# Side-chain swaps in a nanobody against a Nocardioides HEAT repeat protein

A largely helical surface that mixes acidic side chains with small nonpolar patches poses a chemical problem: a binder must cover the patches without leaving charged groups stripped of water and unpaired. Here the surface belonged to a HEAT repeat domain-containing protein from Nocardioides, and the binder was a nanobody. All structures were computed, and every statement about binding is a prediction drawn from a modeled interface.

Target sequence: MRAGTNQFSDPQPTSRAGLAESIEADDPDLISERLIALSLTDVDPDWLTGRSIELASHRSPQVRRAAVVALGHIARVHRAIDADVVLPHLRAMSDDPELAGAAADALDDIEMFAGDVHDRGTDG

Starting nanobody: QVQLVESGGGPVEAGGSLRLSCAASGRYAPAFNMAWFRQAPGKEREFLSVLLSIDGSTSIADSVKGRFTMSRDPAKITVYLQMNGLKPEDTAVYYCAALAYISDPRPVRESDVVDWGQGTQVTVSS

This is the structural model for those sequences.
Amino acid sequence: MRAGTNQFSDPQPTSRAGLAESIEADDPDLISERLIALSLTDVDPDWLTGRSIELASHRSPQVRRAAVVALGHIARVHRAIDADVVLPHLRAMSDDPELAGAAADALDDIEMFAGDVHDRGTDG
Amino acid sequence: QVQLVESGGGPVEAGGSLRLSCAASGRYAPAFNMAWFRQAPGKEREFLSVLLSIDGSTSIADSVKGRFTMSRDPAKITVYLQMNGLKPEDTAVYYCAALAYISDPRPVRESDVVDWGQGTQVTVSS
């Protein structure tokens, strides 16, 4: 196989600098690709959570959806997402028709992988 | 978990100006969409303005449009409410709020708020 898919073999989706560059360029395809790719790595989950929350209000529906997907992936990869911060965002995103499906998937990921964030009291 | 601390309130004469500040802290503070609310004695909390973190776009409630302006510092850790042409009916406790997701800068409800500041009192004398 060729060494990498391009001549740089560097600004791959797994770099924080690569994401920052795509945000500066405001390139929705690149932001979405790099955000999702980073969410599946061992990148600092707090840093990426913050980026994802901010990008969820991006003008591009593609970027907004990618941010929601990334939140779910962070929970799946790191099993320690800040649920008190993230859950209210995901619940609000569930009310947006463009995000509802992705938000539901992310909520499932958090429940499944990020530990016991849904501790409700007992009846009675 | 965004900690929010309002400042800049106080007494002011009618027709005067104040600038409220809200310092946000916490590891996600720069990422949150932010809003200002106020609550006059005996009234419900009233939405005043919202600012989206991503692009700084704002929306201002009709009741204060043209007099109040929301802005933020370049580091995204402080939001401001510039209040001009103050009237006695502007007397209230002013609250900064960090928001859950919103798709665009439009009026928000208290149910959209994930963290509140403690409030700062503005008293406008005639």
């Amino acid at each position: 196989m060729r060494a990498g898919t391009n001549q740089f073999s560097d600004p791959q989706p797994t770099s924080r600098a690569g994401l920052a560059e795509s945000i500066e360029a405001d390139d929705p395809d690149l932001i979405s690709e790099r955000l999702i790719a980073l969410s599946l790595t061992d990148v600092d989950p707090d840093w990426l959570t913050g980026r994802s929350i901010e990008l969820a209000s991006h003008r591009s529906p593609q970027v907004r959806r990618a941010a929601v997907v990334a939140l779910g992936h962070i929970a799946r990869v790191h099993r320690a997402i800040d649920a008190d911060v993230v859950l209210p965002h995901l619940r609000a995103m569930s009310d947006d028709p463009e995000l509802a499906g992705a938000a539901a998937d992310a909520l499932d990921d958090i429940e499944m992988f990020a530990g016991d964030v849904h501790d409700r009291g007992t009846d009675g | 978990q965004v900690q929010l601390v309002e400042s800049g309130g106080g007494p002011v004469e009618a027709g005067g100006s104040l600038r409220l500040s809200c310092a946000a802290s916490g590891r996600y503070a720069p990422a949150f969409n932010m809003a200002w609310f106020r609550q006059a004695p005996g009234k419900e909390r009233e939405f005043l303005s919202v600012l989206l973190s991503i692009d700084g776009s704002t929306s201002i409630a009709d009741s204060v449009k043209g007099r109040f302006t929301m802005s933020r510092d370049p580091a995204k850790i402080t939001v401001y409410l510039q209040m001009n042409g103050l009237k006695p009916e502007d007397t209230a406790v002013y609250y900064c709020a960090a928001l859950a997701y919103i798709s665009d800068p439009r009026p928000v409800r208290e149910s959209d708020v994930v963290d509140w500041g403690q409030g700062t009192q503005v008293t406008v004398s005639s």

Numbering runs sequentially along each chain, not by an antibody scheme. Every swap was made in the binder, and each variant was built on and compared with the best design so far.

## Variant 1

CDR1 received R to L at position 27 and Y to I at position 28. R27 had formed a salt bridge with target D46, while Y28 had hydrogen-bonded to D46 and lain against T49, G50, D82 and V85. Predicted binding was weaker. L27 still touched target D46, but I28 retained only G50 and V85. Neither aliphatic side chain can pair with a carboxylate, a plausible cost.

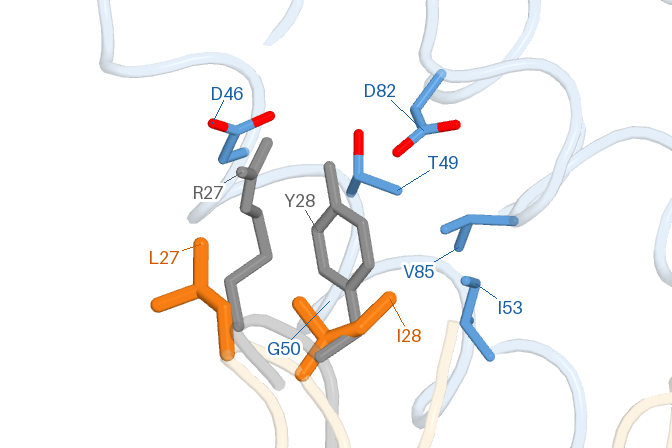
R to L at position 27 and Y to I at position 28 near target D46, G50 and V85, with old side chains gray, new ones orange and target residues blue. Only one of the repeated predictions is pictured each time, with dashes for its possible hydrogen bonds; the text goes by what most predictions agree on, which may be fewer bonds.

## Variant 2

This variant combined F to Y at position 32 in CDR1 with R to S at position 109 in CDR3. F32 had rested on target V85 and H89; R109 had no steady partner. By the model, the variant was more likely to bind, and both swaps were kept. Y32 touched only target H89 and S109 made no lasting contact, so the contacts did not explain the gain.

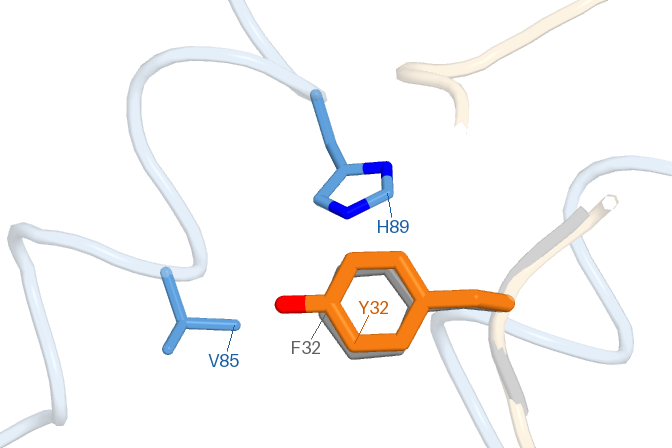
F to Y at position 32, with target V85 and H89.

## Variant 3

The ring resting on target H89 was removed by Y to L at position 32. Predicted binding was essentially unchanged, and tyrosine stayed. L32 only grazed target I53 and H89, suggesting that an aromatic ring was dispensable here.

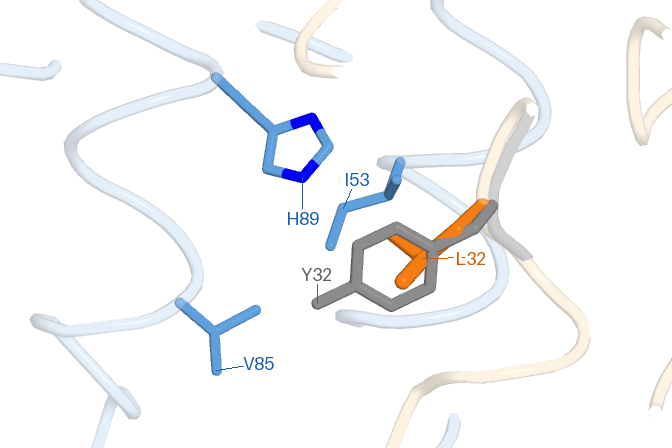
Y to L at position 32, with target I53, V85 and H89.

## Variant 4

Two tyrosines were exchanged: Y to A at position 28 and Y to M at position 101. Y28 had covered the patch around target D46. Y101, in CDR3, had contacted target A56, A92, M93 and L99, hydrogen-bonding to D96 and, through the backbone, to H89. The model found this variant far less likely to bind and could not place it reliably. Removing two broad contacts at once probably left too little to hold it.

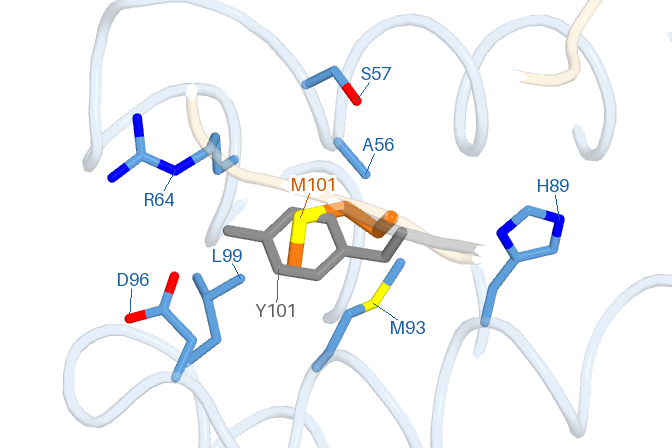
Y to M at position 101, with target A56, H89, M93, D96 and L99.

## Variant 5

The swaps were Y to T at position 101 and I to T at position 102. Y101 had spanned target A56 to L99, and I102 had made a backbone hydrogen bond with target S57. Predicted binding became much weaker. Both threonines merely brushed the surface, and the hydrogen bonds at both positions disappeared. Threonine was probably too short to replace the ring.

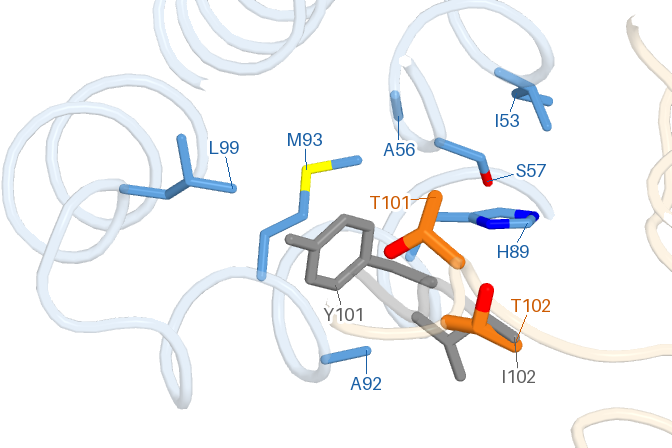
Y to T at position 101 and I to T at position 102, with target A56, S57, H89 and M93.

## Variant 6

S to A at position 53 in CDR2 accompanied V to A at position 114 in CDR3. S53 had hydrogen-bonded to target E54, and V114 had leaned on target P88. Predicted binding stayed about level, and neither swap was adopted. A53 hardly reached target E54 and A114 had no stable contact, so both original interactions appeared peripheral.

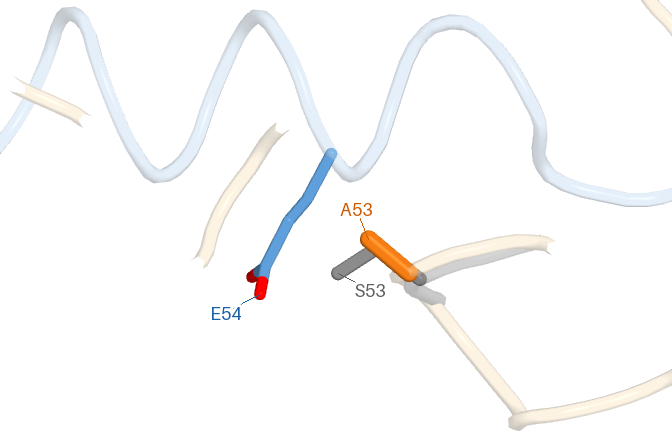
S to A at position 53, with target E54.

## Variant 7

This variant carried A to Y at position 31, A to Q at position 100 and Y to T at position 101. A31 had sat on target G50 and I53, A100 had skimmed P88, H89 and A92, and Y101 had reached D96 and L99. It was less likely to bind, by the model. Y31 met target G50, R51 and E54, and Q100 met A92. T101 hydrogen-bonded to target H89 but lost D96 and L99, a loss the new contacts apparently did not offset.

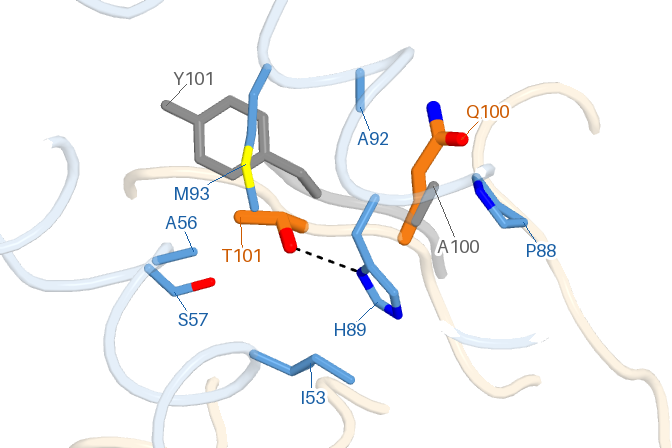
Y to T at position 101 and A to Q at position 100, with target A56, H89, A92 and M93.

## Variant 8

The swaps were N to D at position 33, Y to F at position 101 and V to G at position 114. N33 had hydrogen-bonded to target S57, Y101 had bonded to D96, and V114 had touched P88. Predicted binding was far weaker. F101 kept the nonpolar contacts but, lacking a hydroxyl, lost target D96. D33 lost its hydrogen bond while adding negative charge near an acidic surface, and G114 lost contact. The polar losses were plausible causes, though neither was isolated.

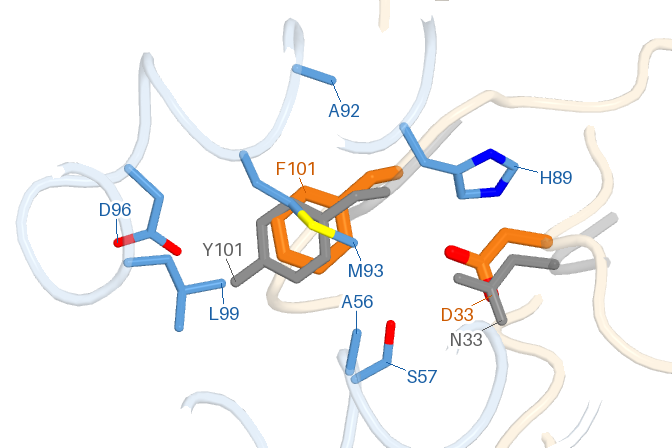
Y to F at position 101 and N to D at position 33, with target S57, M93, D96 and L99.

## Variant 9

Y to R at position 28 replaced the ring lying across target D46, T49, G50, D82 and V85. The variant was much less likely to bind, by the model, and no dependable complex emerged. Although arginine can pair with aspartate, this patch seemed to favor a flat ring with a hydroxyl over a flexible cation.

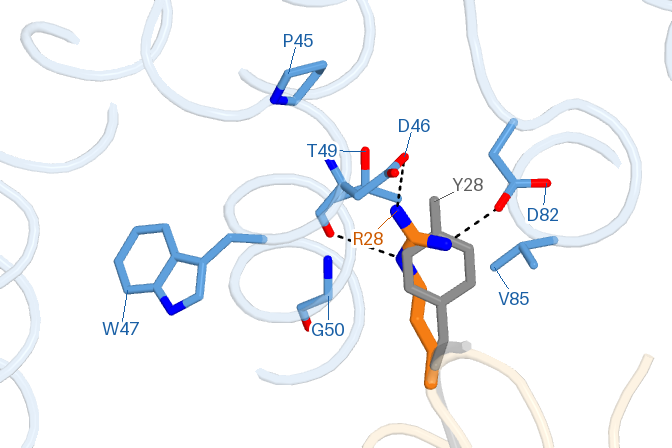
Y to R at position 28, with target D46, T49, G50, D82 and V85.

## Variant 10

I to V at position 54 shortened a CDR2 side chain touching target E54, L55, S57 and H58. Predicted binding was stronger, and valine was carried forward. V54 kept the same partners, while binder A31 gained contact with target E54 and Y101 lost its backbone bond to H89. The smaller side chain may have let the loops settle more closely.

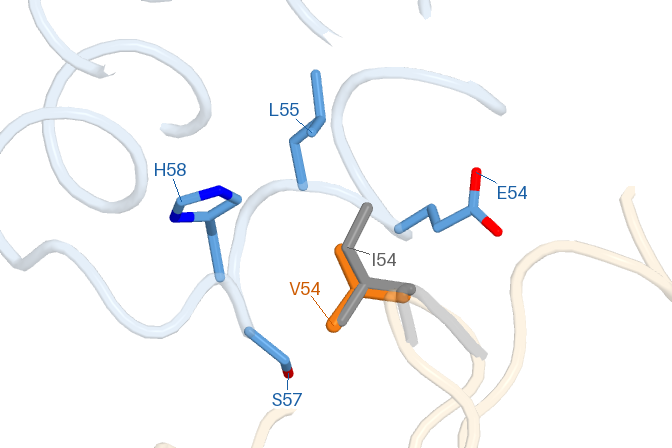
I to V at position 54, with target E54, L55, S57 and H58.

## Variant 11

V to R at position 54 was paired with Y to V at position 101. V54 had occupied the patch by target L55 and H58; Y101 by now hydrogen-bonded to both target R64 and D96. Predicted binding fell sharply, and the binder's placement became uncertain. Crowding by arginine, loss of the tyrosine, or both could have been responsible.

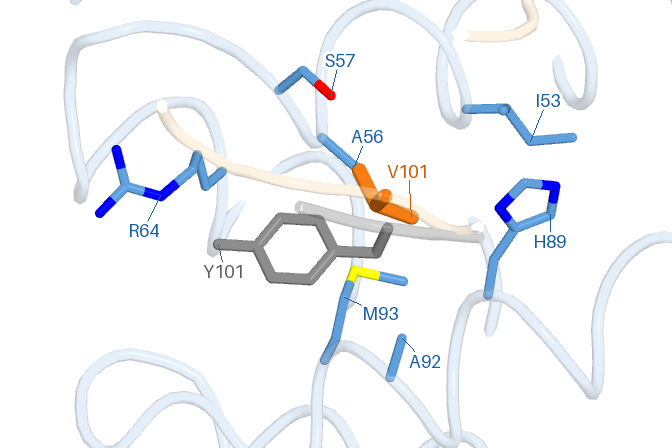
Y to V at position 101, with target A56, R64, A92 and M93.

## Variant 12

S to L at position 103 enlarged a CDR3 residue that had lightly touched target S57, R64 and D96. The model rated the variant less likely to bind. L103 lay against target R64, while binder Y101 lost its packing there but regained the backbone bond to H89. Leucine may have competed with the tyrosine in a charged corner ill suited to it.

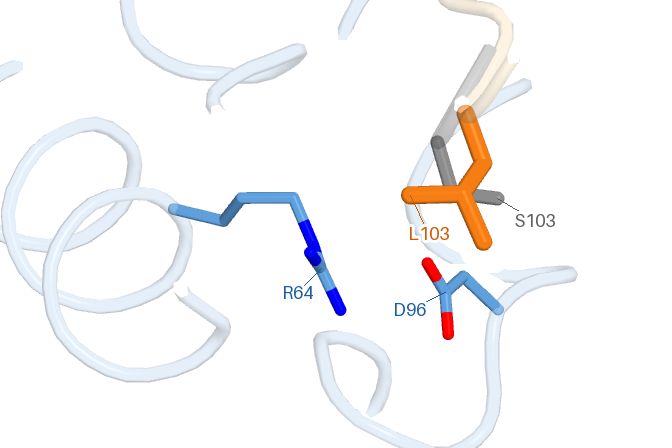
S to L at position 103, with target R64 and D96.

## Variant 13

CDR3 received A to G at position 100, S to R at position 109 and V to R at position 114. A100 and V114 had only skimmed the helix bearing target P88, and S109 had no steady partner. The result was weaker predicted binding. R114 touched target P88 and hydrogen-bonded to the D84 backbone, G100 grazed only H89, and R109 remained unengaged. Binder Y101 lost its packing on target R64, perhaps because glycine loosened the loop.

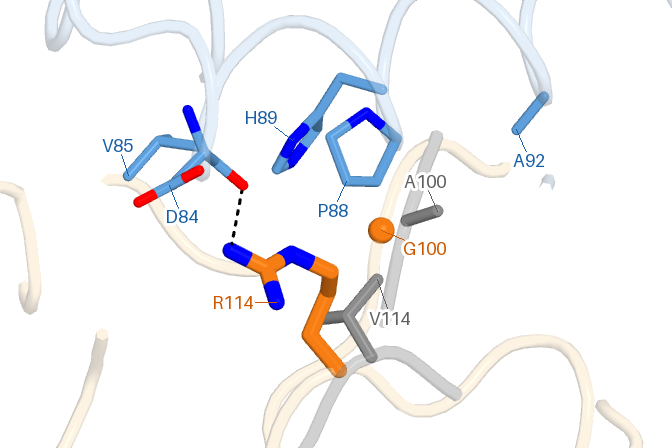
V to R at position 114 and A to G at position 100, with target D84, P88 and H89.

## Variant 14

S to A at position 53, now alone, removed the hydroxyl bonded to target E54. Predicted binding held roughly steady, and serine was retained. A53 scarcely touched the glutamate, again suggesting that this hydrogen bond added little.

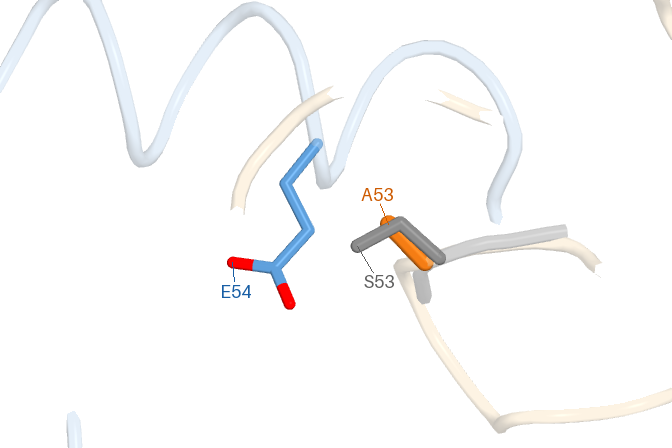
S to A at position 53, with target E54.

## Variant 15

The swaps were P to N at position 30 in CDR1 and L to W at position 52 in CDR2. P30 had brushed target E54, and L52 had brushed S57. By the model, binding became far less likely. N30 hydrogen-bonded to target R51 and W52 stayed marginal, while binder I102 lost its backbone bond to target S57. Losing proline's rigidity or adding tryptophan's bulk may have disturbed the loops.

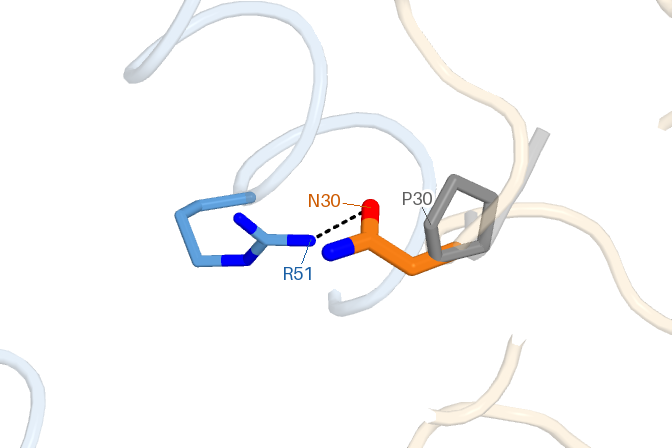
P to N at position 30, with target R51.

## Variant 16

CDR3 received A to L at position 100, D to E at position 104 and V to A at position 114. A100 had skimmed target P88, H89 and A92, D104 had no steady partner, and V114 had grazed P88. Predicted binding strengthened, and all three swaps were kept. L100 pressed against target P88, H89 and A92, whereas E104 and A114 made no lasting contact. Better nonpolar coverage by leucine was a likely explanation, although it was not tested alone.

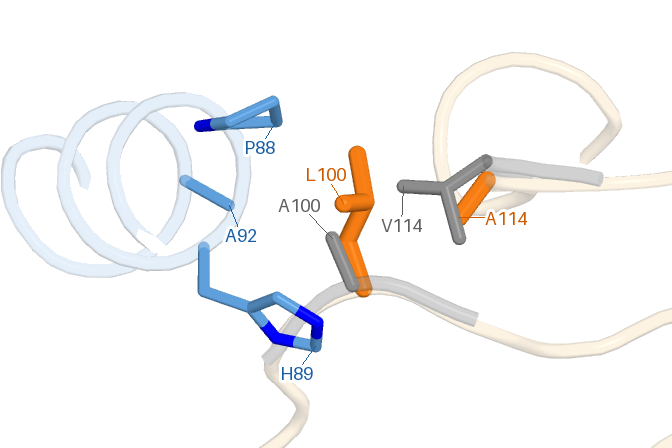
A to L at position 100 and V to A at position 114, with target P88, H89 and A92.

## Variant 17

A to S at position 31 added a hydroxyl to a residue resting on target G50, I53 and E54. Predicted binding was about the same, and alanine remained. S31 hydrogen-bonded to the target G50 backbone but no longer packed against E54, and binder Y101 lost its hydrogen bond to target R64. These changes may have cancelled out.

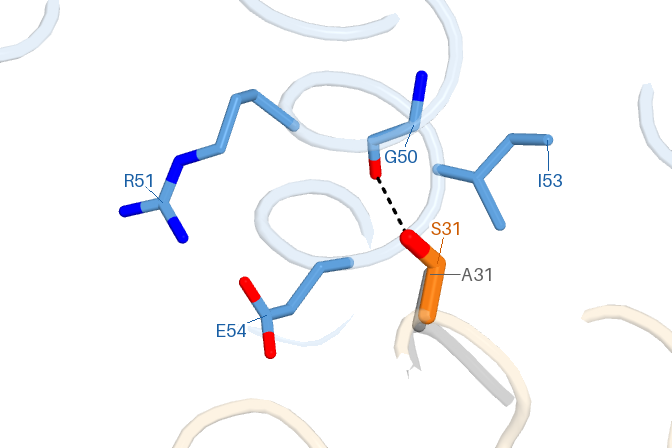
A to S at position 31, with target G50, I53 and E54.

## The best design and what the predictions favored

Variant 16 was the best design overall, with a confidently modeled interface and much stronger predicted binding than the start. It differed from the starting nanobody by Y32, V54, L100, E104, S109 and A114.

Final nanobody: QVQLVESGGGPVEAGGSLRLSCAASGRYAPAYNMAWFRQAPGKEREFLSVLLSVDGSTSIADSVKGRFTMSRDPAKITVYLQMNGLKPEDTAVYYCAALLYISEPRPVSESDVADWGQGTQVTVSS

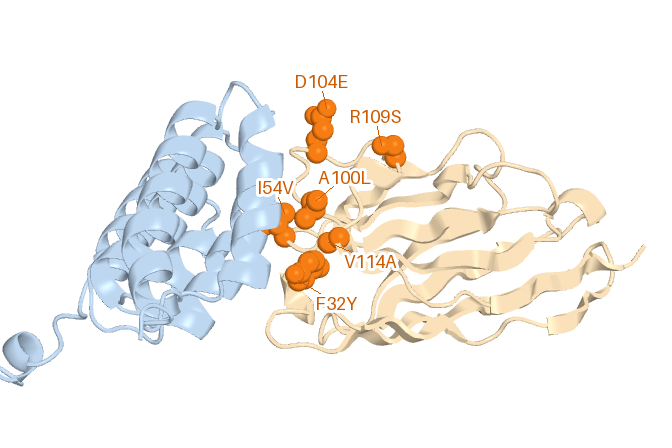
The final complex, with the target pale blue, the binder pale orange and side chains that differ from the start as orange spheres.

The predictions favored two tyrosines, each combining broad packing with hydrogen bonding: binder Y28 by target D46, G50 and V85, and binder Y101 across target A56, A92, M93 and L99, bonding to R64 and D96. Every variant lacking either was predicted to bind more weakly, although only position 28 was changed alone.

Around these anchors, the model favored compact valine at position 54 and, as part of a combined swap, leucine at position 100. The best design also retained salt bridges from binder R27 to target D46 and D82 and from framework K76 to target E54, plus hydrogen bonds from binder N33 and the I102 backbone to target S57. Positions 31, 32 and 53 tolerated the modest swaps tested singly.

The predictions argued against replacing either anchoring tyrosine, placing leucine at position 103, or altering P30 and L52 together. New hydrogen bonds at the margins did not improve predicted binding when existing contacts were lost.